# Reading a minibinder's interface with a DUF3343 protein

The starting design was a 76-residue helical minibinder that laid its first and third helices against a DUF3343 domain-containing protein from Ruminococcus. Every structure and outcome here reflects a computational prediction of the interface, not a laboratory measurement.

Target sequence, possibly one domain of the full protein: MCGIKQEKVKNMENNLIIFDSITPVMKSRDLLKNHRISSRIVRTPAKLRKKSCGYSLYVKNGFSDALKIIKDNNVRYIGTSAVDYI

Starting binder: PSEEAREALAQANSLAEILIEEGAEEDREVIRQFFRDARRYIRENADDPEKIAEIEARIDAFSKFLFQKIRAARQQ

Structure prediction before any mutation:
């Protein structure tokens, strides 16, 4: 089963939005770009998935705004997390 | 290298890995060549923010095209 585990946060601000397929990640990156929020498409870190599942958006700055935009545009995501560096 | 150039290289490396793994065998060499050229351009122009922005836009366009192609292939 493709799944995610919520990684325990190191008291860091969230910076990763996790998706389970290419389509929502592409849509979300376009939405963020249109709102001038920088993001990077990355493969979801292995610690956050059971196998070769999913892609994520890494959002270094403006994460709260990014998540709001994605939610407001009804794009489904499956989780969020914080990573130290990608 | 500037922070902009370092981030551009990180995105290029991440996208190259994803597109090679997910893309069709027939596209593999064109993907490798595009990202070799893109990384070279970033390194040669690392201190020029305008040129870094230019190559970032080209990487985004190329990647979007290939992601759409991959999505289409998986719908068949």

Binder helix 1 ran along the target's strands. Its E7 paired with target R40, its E21 and E22 paired with target R43, and between them Q11, S14, L15 and I18 covered target R40, I41, V42 and Y55. Binder helix 3 faced a helical part of the target. Its D60 and K64 formed salt bridges along target R29, D30 and K33, its F67 rested on target I22 and M26, and its R71 hydrogen-bonded to target T23.

Each step mutated the template, meaning the best binder so far. Mutations were carried forward only when they improved on it.

## 1. F67W

F67W was predicted to bind about as well as the template, so phenylalanine stayed. On helix 3, tryptophan preserved the contacts with target I22 and M26 and also reached Y55. This hydrophobic patch apparently had room for a larger ring but offered no clear reward for it.

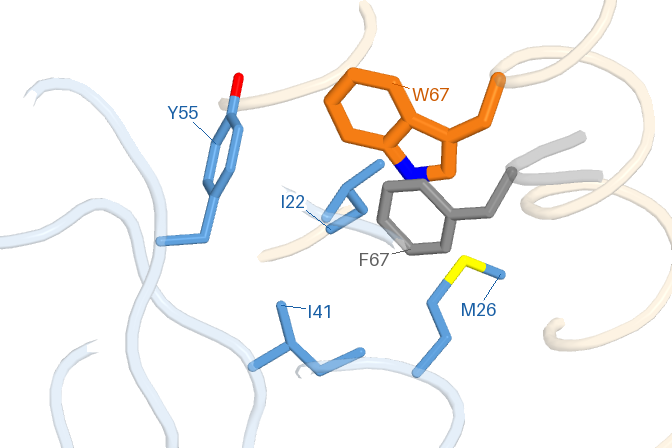
F67W, with the old side chain in gray, the new one in orange, and target I22, M26, I41 and Y55 in blue. The close-ups each come from a single predicted structure, whose polar contacts are dashed; a bond that most other predictions lack is treated as absent in the text.

## 2. K64R+Q75R

With K64R+Q75R applied, predicted binding was enhanced, and both mutations entered the template. Binder R64 kept lysine's salt bridge to target D30 and also leaned against target M26, as arginine's long side chain and flat tip allow. Position 75, farther along helix 3, had no lasting target contact before or after.

On helix 1, Q11 gained contact with target R29 and I41, while I18 traded target I41 for R43. The contacts made R64 the more obvious contributor, but neither mutation was tested alone.

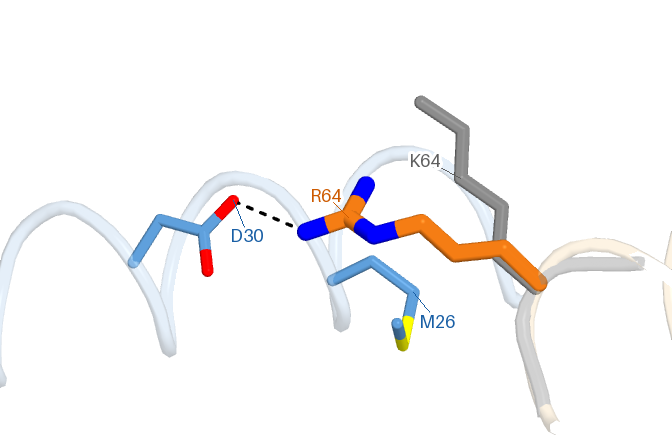
K64R beside target M26 and D30, with the old binder overlaid on the new pose.

## 3. E7K

Set against E7K, the template was expected to remain the better binder. Glutamate at this helix 1 position had formed a salt bridge with target R40, whereas lysine only grazed target S38. Binder Q11 also lost its packing against target R29 and I41, and binder S14 lost its hydrogen bond to the I41 backbone. A positive charge beside R40 may have unsettled this end of the helix.

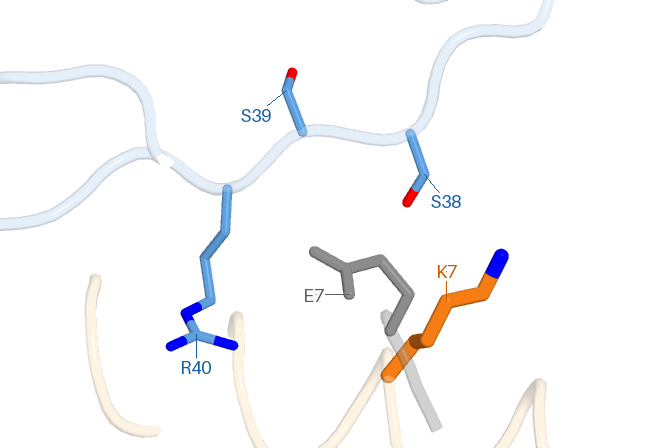
E7K near target S38, S39 and R40.

## 4. E7S

E7S came out looser than the template in the prediction, so E7 stayed. Serine made no sustained contact with the target, the salt bridge to R40 disappeared, and binder Q11 again slipped from target R29 and I41. Since a neutral residue also did worse, repulsion was unlikely to be the whole explanation for lysine. This template seemed to benefit from an acidic partner for R40.

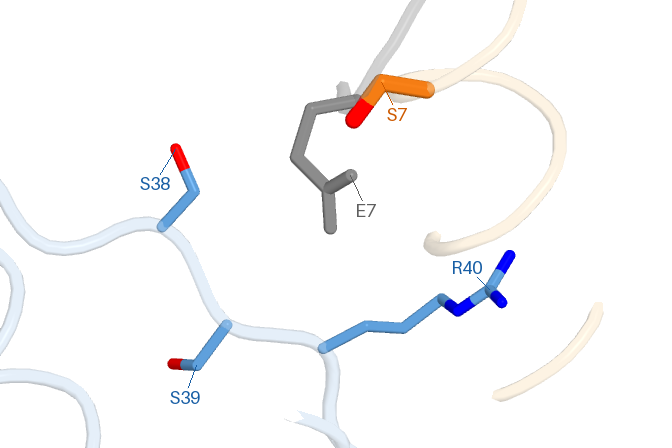
E7S near target S38, S39 and R40.

## 5. E22K+F67I

With E22K+F67I applied, predicted binding was sharply reduced, and the pair was dropped. In the template, binder E22 had paired with target R43 and hydrogen-bonded to Y55, while binder F67 lay against target I22 and Y55. The variant could not be placed reliably on the target, leaving no new contacts to interpret. A lysine facing arginine and the loss of an aromatic ring were both plausible causes.

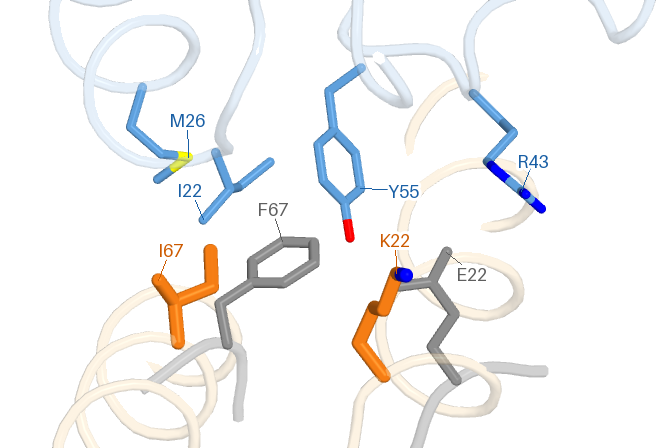
E22K+F67I with target I22, M26, R43 and Y55.

## 6. E21R+E56P

Against E21R+E56P, the template was expected to be by far the better binder, and it was retained. Binder E21 had formed a salt bridge with target R43, while E56 on helix 3 had no regular partner on the target. The variant's binding position was too uncertain to read. Arginine could have repelled R43, and proline, which lacks a backbone amide hydrogen, could have disrupted its helix. The step did not separate these effects.

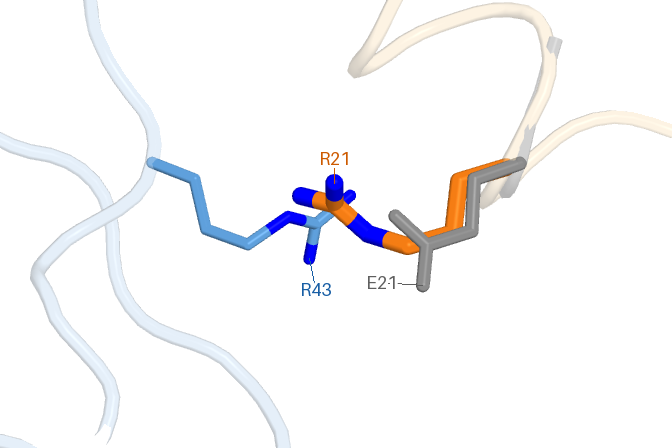
E21R near target R43, with the variant overlaid on the earlier design's pose.

## 7. Q11I

Q11I was computed to be much looser than the template and was discarded. On helix 1, glutamine had touched target R29, R40 and I41 and hydrogen-bonded to the I41 backbone. Isoleucine retained only R40, although binder I18 regained target I41. An exposed strand backbone offers polar groups that a hydrocarbon cannot satisfy, so glutamine's reach and amide tip probably suited this spot better.

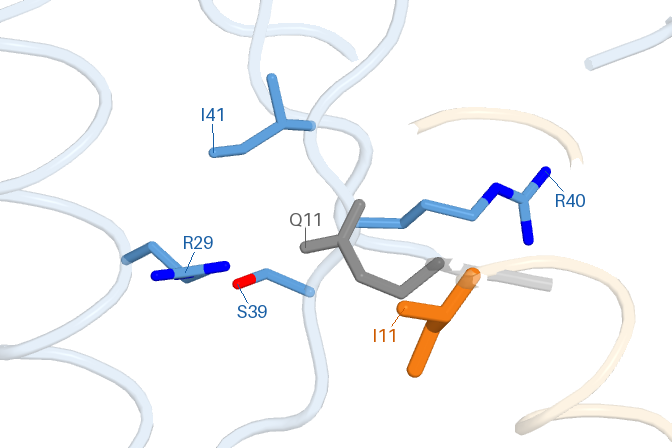
Q11I among target R29, S39, R40 and I41.

## 8. S14T

With S14T applied, modelled binding was reduced, and serine stayed. Serine had hydrogen-bonded from helix 1 to the backbone of target I41, whereas threonine simply rested against that residue. Binder L15 lost contact with target I41, and binder I18 with target V42. Threonine's extra methyl group may have crowded a place where helix and strand approached closely.

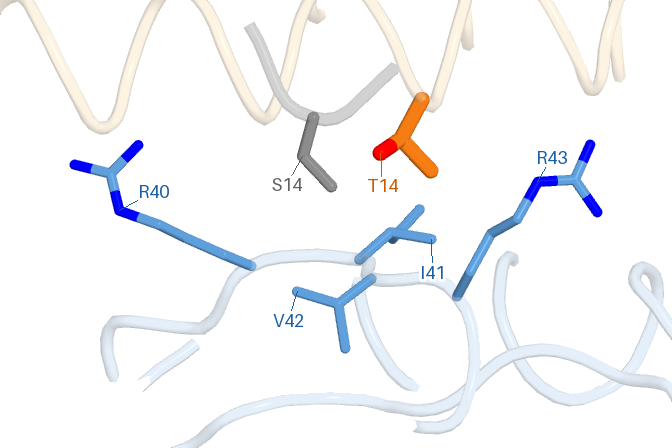
S14T alongside target R40, I41, V42 and R43.

## 9. E22D

Once E22D went in, the template was predicted to be outperformed by a wide margin, and the variant replaced it. Aspartate, one methylene shorter, preserved the salt bridge to target R43 and the hydrogen bond to Y55, though it no longer packed against Y55.

The effects spread across both helices. Binder I18 regained target I41, binder I70 met target I22, and binder R74 hydrogen-bonded to target Y55. Meanwhile, binder E7 lost its bridge to target R40, and Q11 its packing against target R29 and I41. The shorter acid plausibly let the binder settle differently, bringing the later part of helix 3 into play.

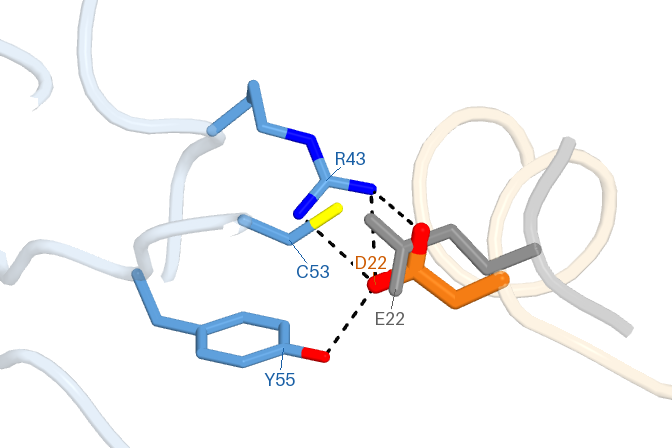
E22D beside target R43, C53 and Y55.

## 10. D60M

D60M was about level with the template in predicted binding and was not kept. On helix 3, aspartate's salt bridges to target R29 and K33 gave way to methionine lying against R29. Binder E7 recovered its bridge to target R40 and Q11 its contact with I41, while binder S14, I18 and I70 lost packing against target R40, I41 and I22, respectively. The gains and losses may have cancelled, and a charge at position 60 appeared dispensable.

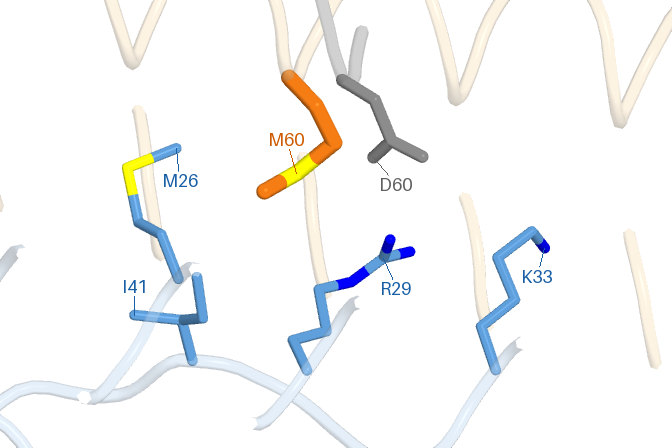
D60M among target M26, R29, K33 and I41.

## 11. S14A

With S14A applied, predicted binding was maintained, leaving the template unchanged. Alanine gave up serine's contact with target R40 and its hydrogen bond to the I41 backbone, touching target V42 instead. Read alongside the threonine result, this suggested that small size mattered more at binder position 14 than the hydrogen bond did.

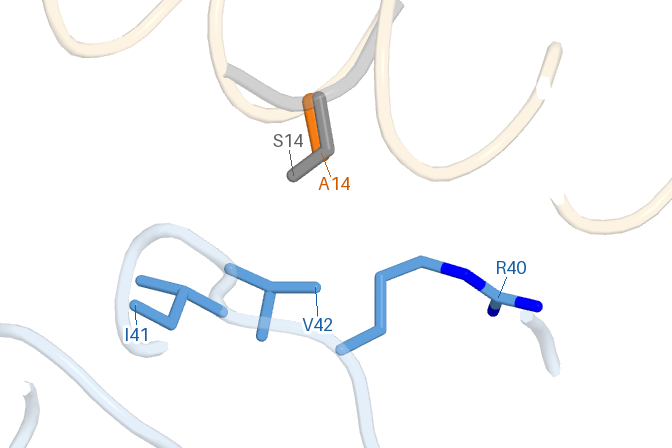
S14A alongside target R40, I41 and V42.

## 12. A10D+D60W

Once A10D+D60W went in, the template was expected to be outperformed, and both mutations were carried forward. On helix 1, alanine had already touched target R40, and aspartate added a salt bridge, giving that arginine an acidic partner again. On helix 3, tryptophan surrendered the bridges to target R29 and K33 but spread across M26, R29, D30 and I41, with a hydrogen bond to D30.

An indole can cover nonpolar surface and the stems of charged side chains while donating a hydrogen bond, which may have suited this mixed patch. Either mutation, or both, could have supplied the gain.

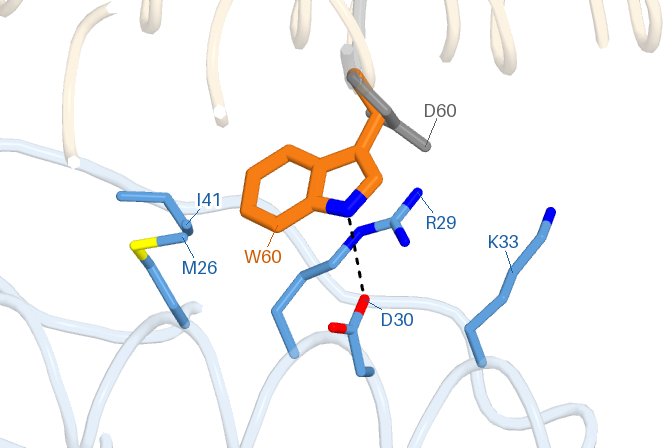
D60W among target M26, R29, D30, K33 and I41.

## 13. D10N+E21D

D10N+E21D was predicted to be essentially indistinguishable from the template and was not adopted. Binder N10 stayed against target R40 without a salt bridge, and the shortened D21 only brushed target R43, which E21 had paired with. Neither helix 1 bridge therefore seemed essential here, perhaps in part because binder D22 still engaged R43.

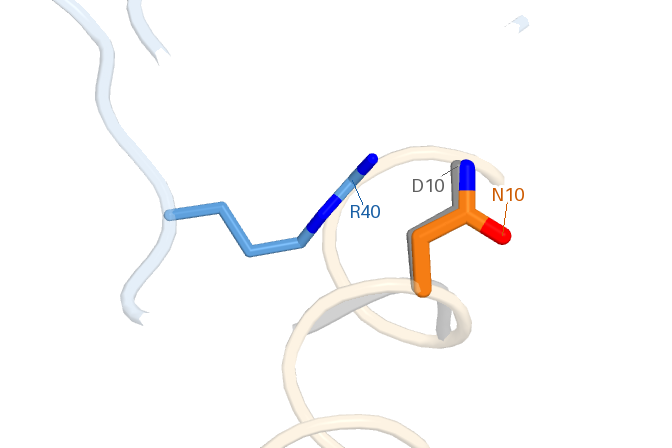
D10N beside target R40.

## 14. F67I

With F67I applied alone, computed binding fell steeply, so phenylalanine stayed. Isoleucine held on to target I22 but lost M26. Farther along helix 3, I70 left target I22 and R74 lost its hydrogen bond to target Y55. New hydrogen bonds from binder E7 to target S38 and from binder Q11 to the I41 backbone did not compensate. Since tryptophan had been tolerated earlier, this position seemed to need a ring's breadth as well as hydrophobicity.

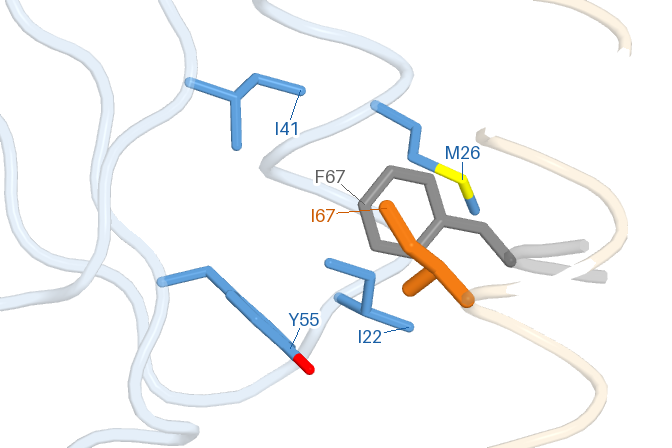
F67I among target I22, M26, I41 and Y55.

## 15. I18D

Against I18D, the template was expected to remain much the better binder. From helix 1, isoleucine had covered target I41, V42, R43 and Y55. Aspartate gained a salt bridge to R43 and still touched Y55, but abandoned I41 and V42.

Binder D10 and R64 lost packing against target R40 and M26, respectively, and binder R74 lost its bond to Y55, while binder F67 met target I41 and Q68 met target M26. Stripping water from a charge is costly, and the new bridge probably could not repay both that cost and the lost hydrophobic contact.

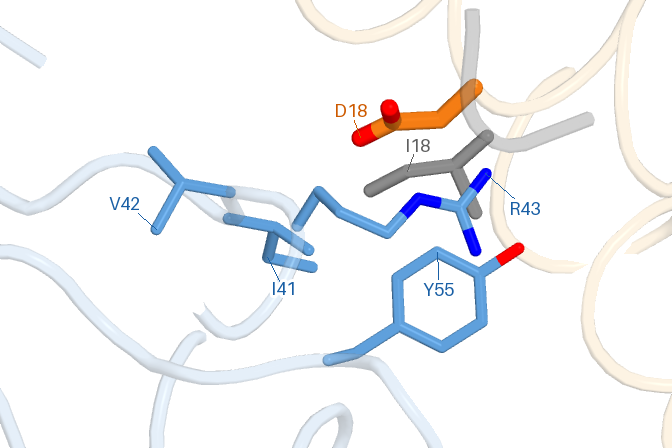
I18D facing target I41, V42, R43 and Y55.

## 16. F67Y+R74Y

F67Y+R74Y was modelled as far looser than the template, and both helix 3 mutations were dropped. Binder Y67 kept target I22 and M26 and added Y55, but Y74 found no stable contact to replace arginine's hydrogen bond to Y55. Binder W60 lost its hydrogen bond to target D30 and I70 left target I22, although binder Q11 gained packing and a backbone hydrogen bond at target I41.

A hydroxyl in the hydrophobic patch, the loss of R74, or both could have been responsible.

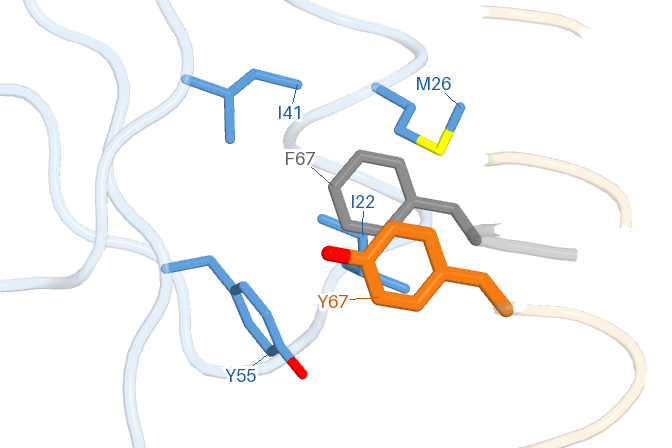
F67Y among target I22, M26, I41 and Y55.

## 17. Q11N+D22E

With Q11N+D22E applied, predicted binding was greatly reduced, and the template stood. Binder N11 touched target R40 just as glutamine had. Binder E22 retained the bonds to target R43 and Y55 and lay against Y55 again, while binder R74 lost its hydrogen bond to that tyrosine. This reversed part of step 9 and fitted a preference for the shorter acid, although shortening residue 11 may also have contributed.

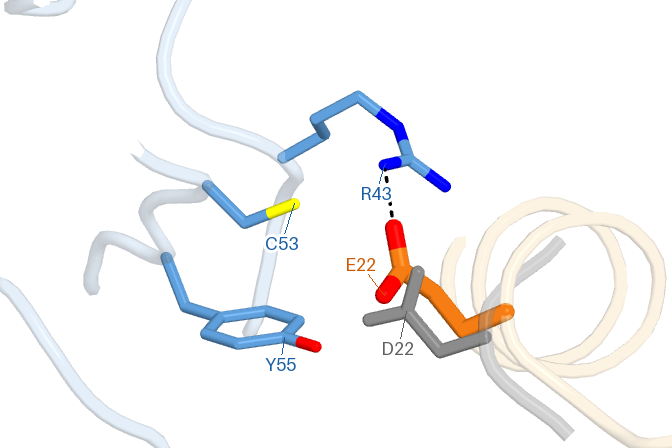
D22E beside target R43, C53 and Y55.

## 18. I70V

Once I70V went in, the template was expected to be matched as a binder, so isoleucine stayed. Valine preserved the contact from helix 3 to target I22, suggesting that isoleucine's extra carbon added little there.

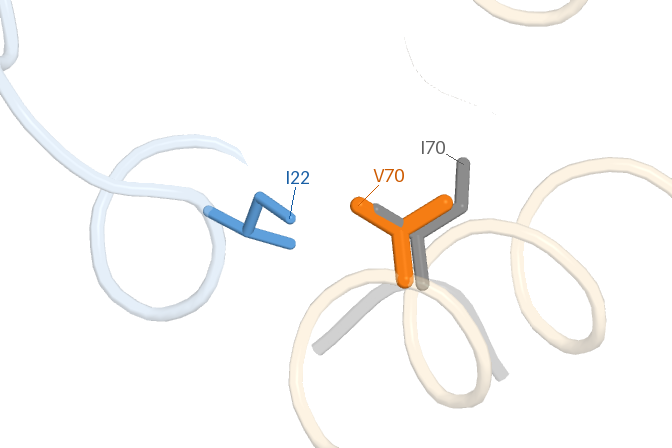
I70V beside target I22.

## The best design and what the target favored

The best design came from step 12 and carried A10D+E22D+D60W+K64R+Q75R. It was predicted to bind far better than the starting design, with a confidently modelled interface.

Final binder: PSEEAREALDQANSLAEILIEDGAEEDREVIRQFFRDARRYIRENADDPEKIAEIEARIWAFSRFLFQKIRAARRQ

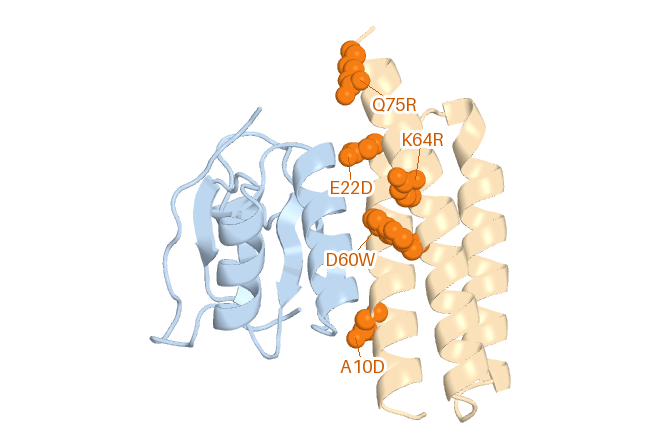
The final complex, with the target in pale blue, the binder in pale orange, and side chains that differ from the start as orange spheres.

On binder helix 1, the predictions favored a hydrophobic residue at 18, covering target I41, V42 and Y55, and a short acid at 22, engaging target R43 and Y55. They preferred glutamine to isoleucine at 11, and a small serine or alanine to threonine at 14. An acid near target R40 helped early at position 7, but the salt bridges from 10 and 21 seemed dispensable later.

On binder helix 3, they favored an aromatic ring at 67 over target I22 and M26, with phenylalanine sufficient, and accepted isoleucine or valine at 70. Binder R74's hydrogen bond to target Y55 accompanied the strongest predicted designs. W60 and R64 covered the area around target M26, though each arrived with a second mutation and shared any credit.

The predictions argued against a charge at 18, isoleucine at 67 and lysine near target R40. From paired mutations only, they also cautioned against positive charges facing target R43, proline within helix 3, and tyrosines at 67 and 74. Overall, they favored well-fitted hydrophobic contacts bordered by polar side chains of suitable length and charge.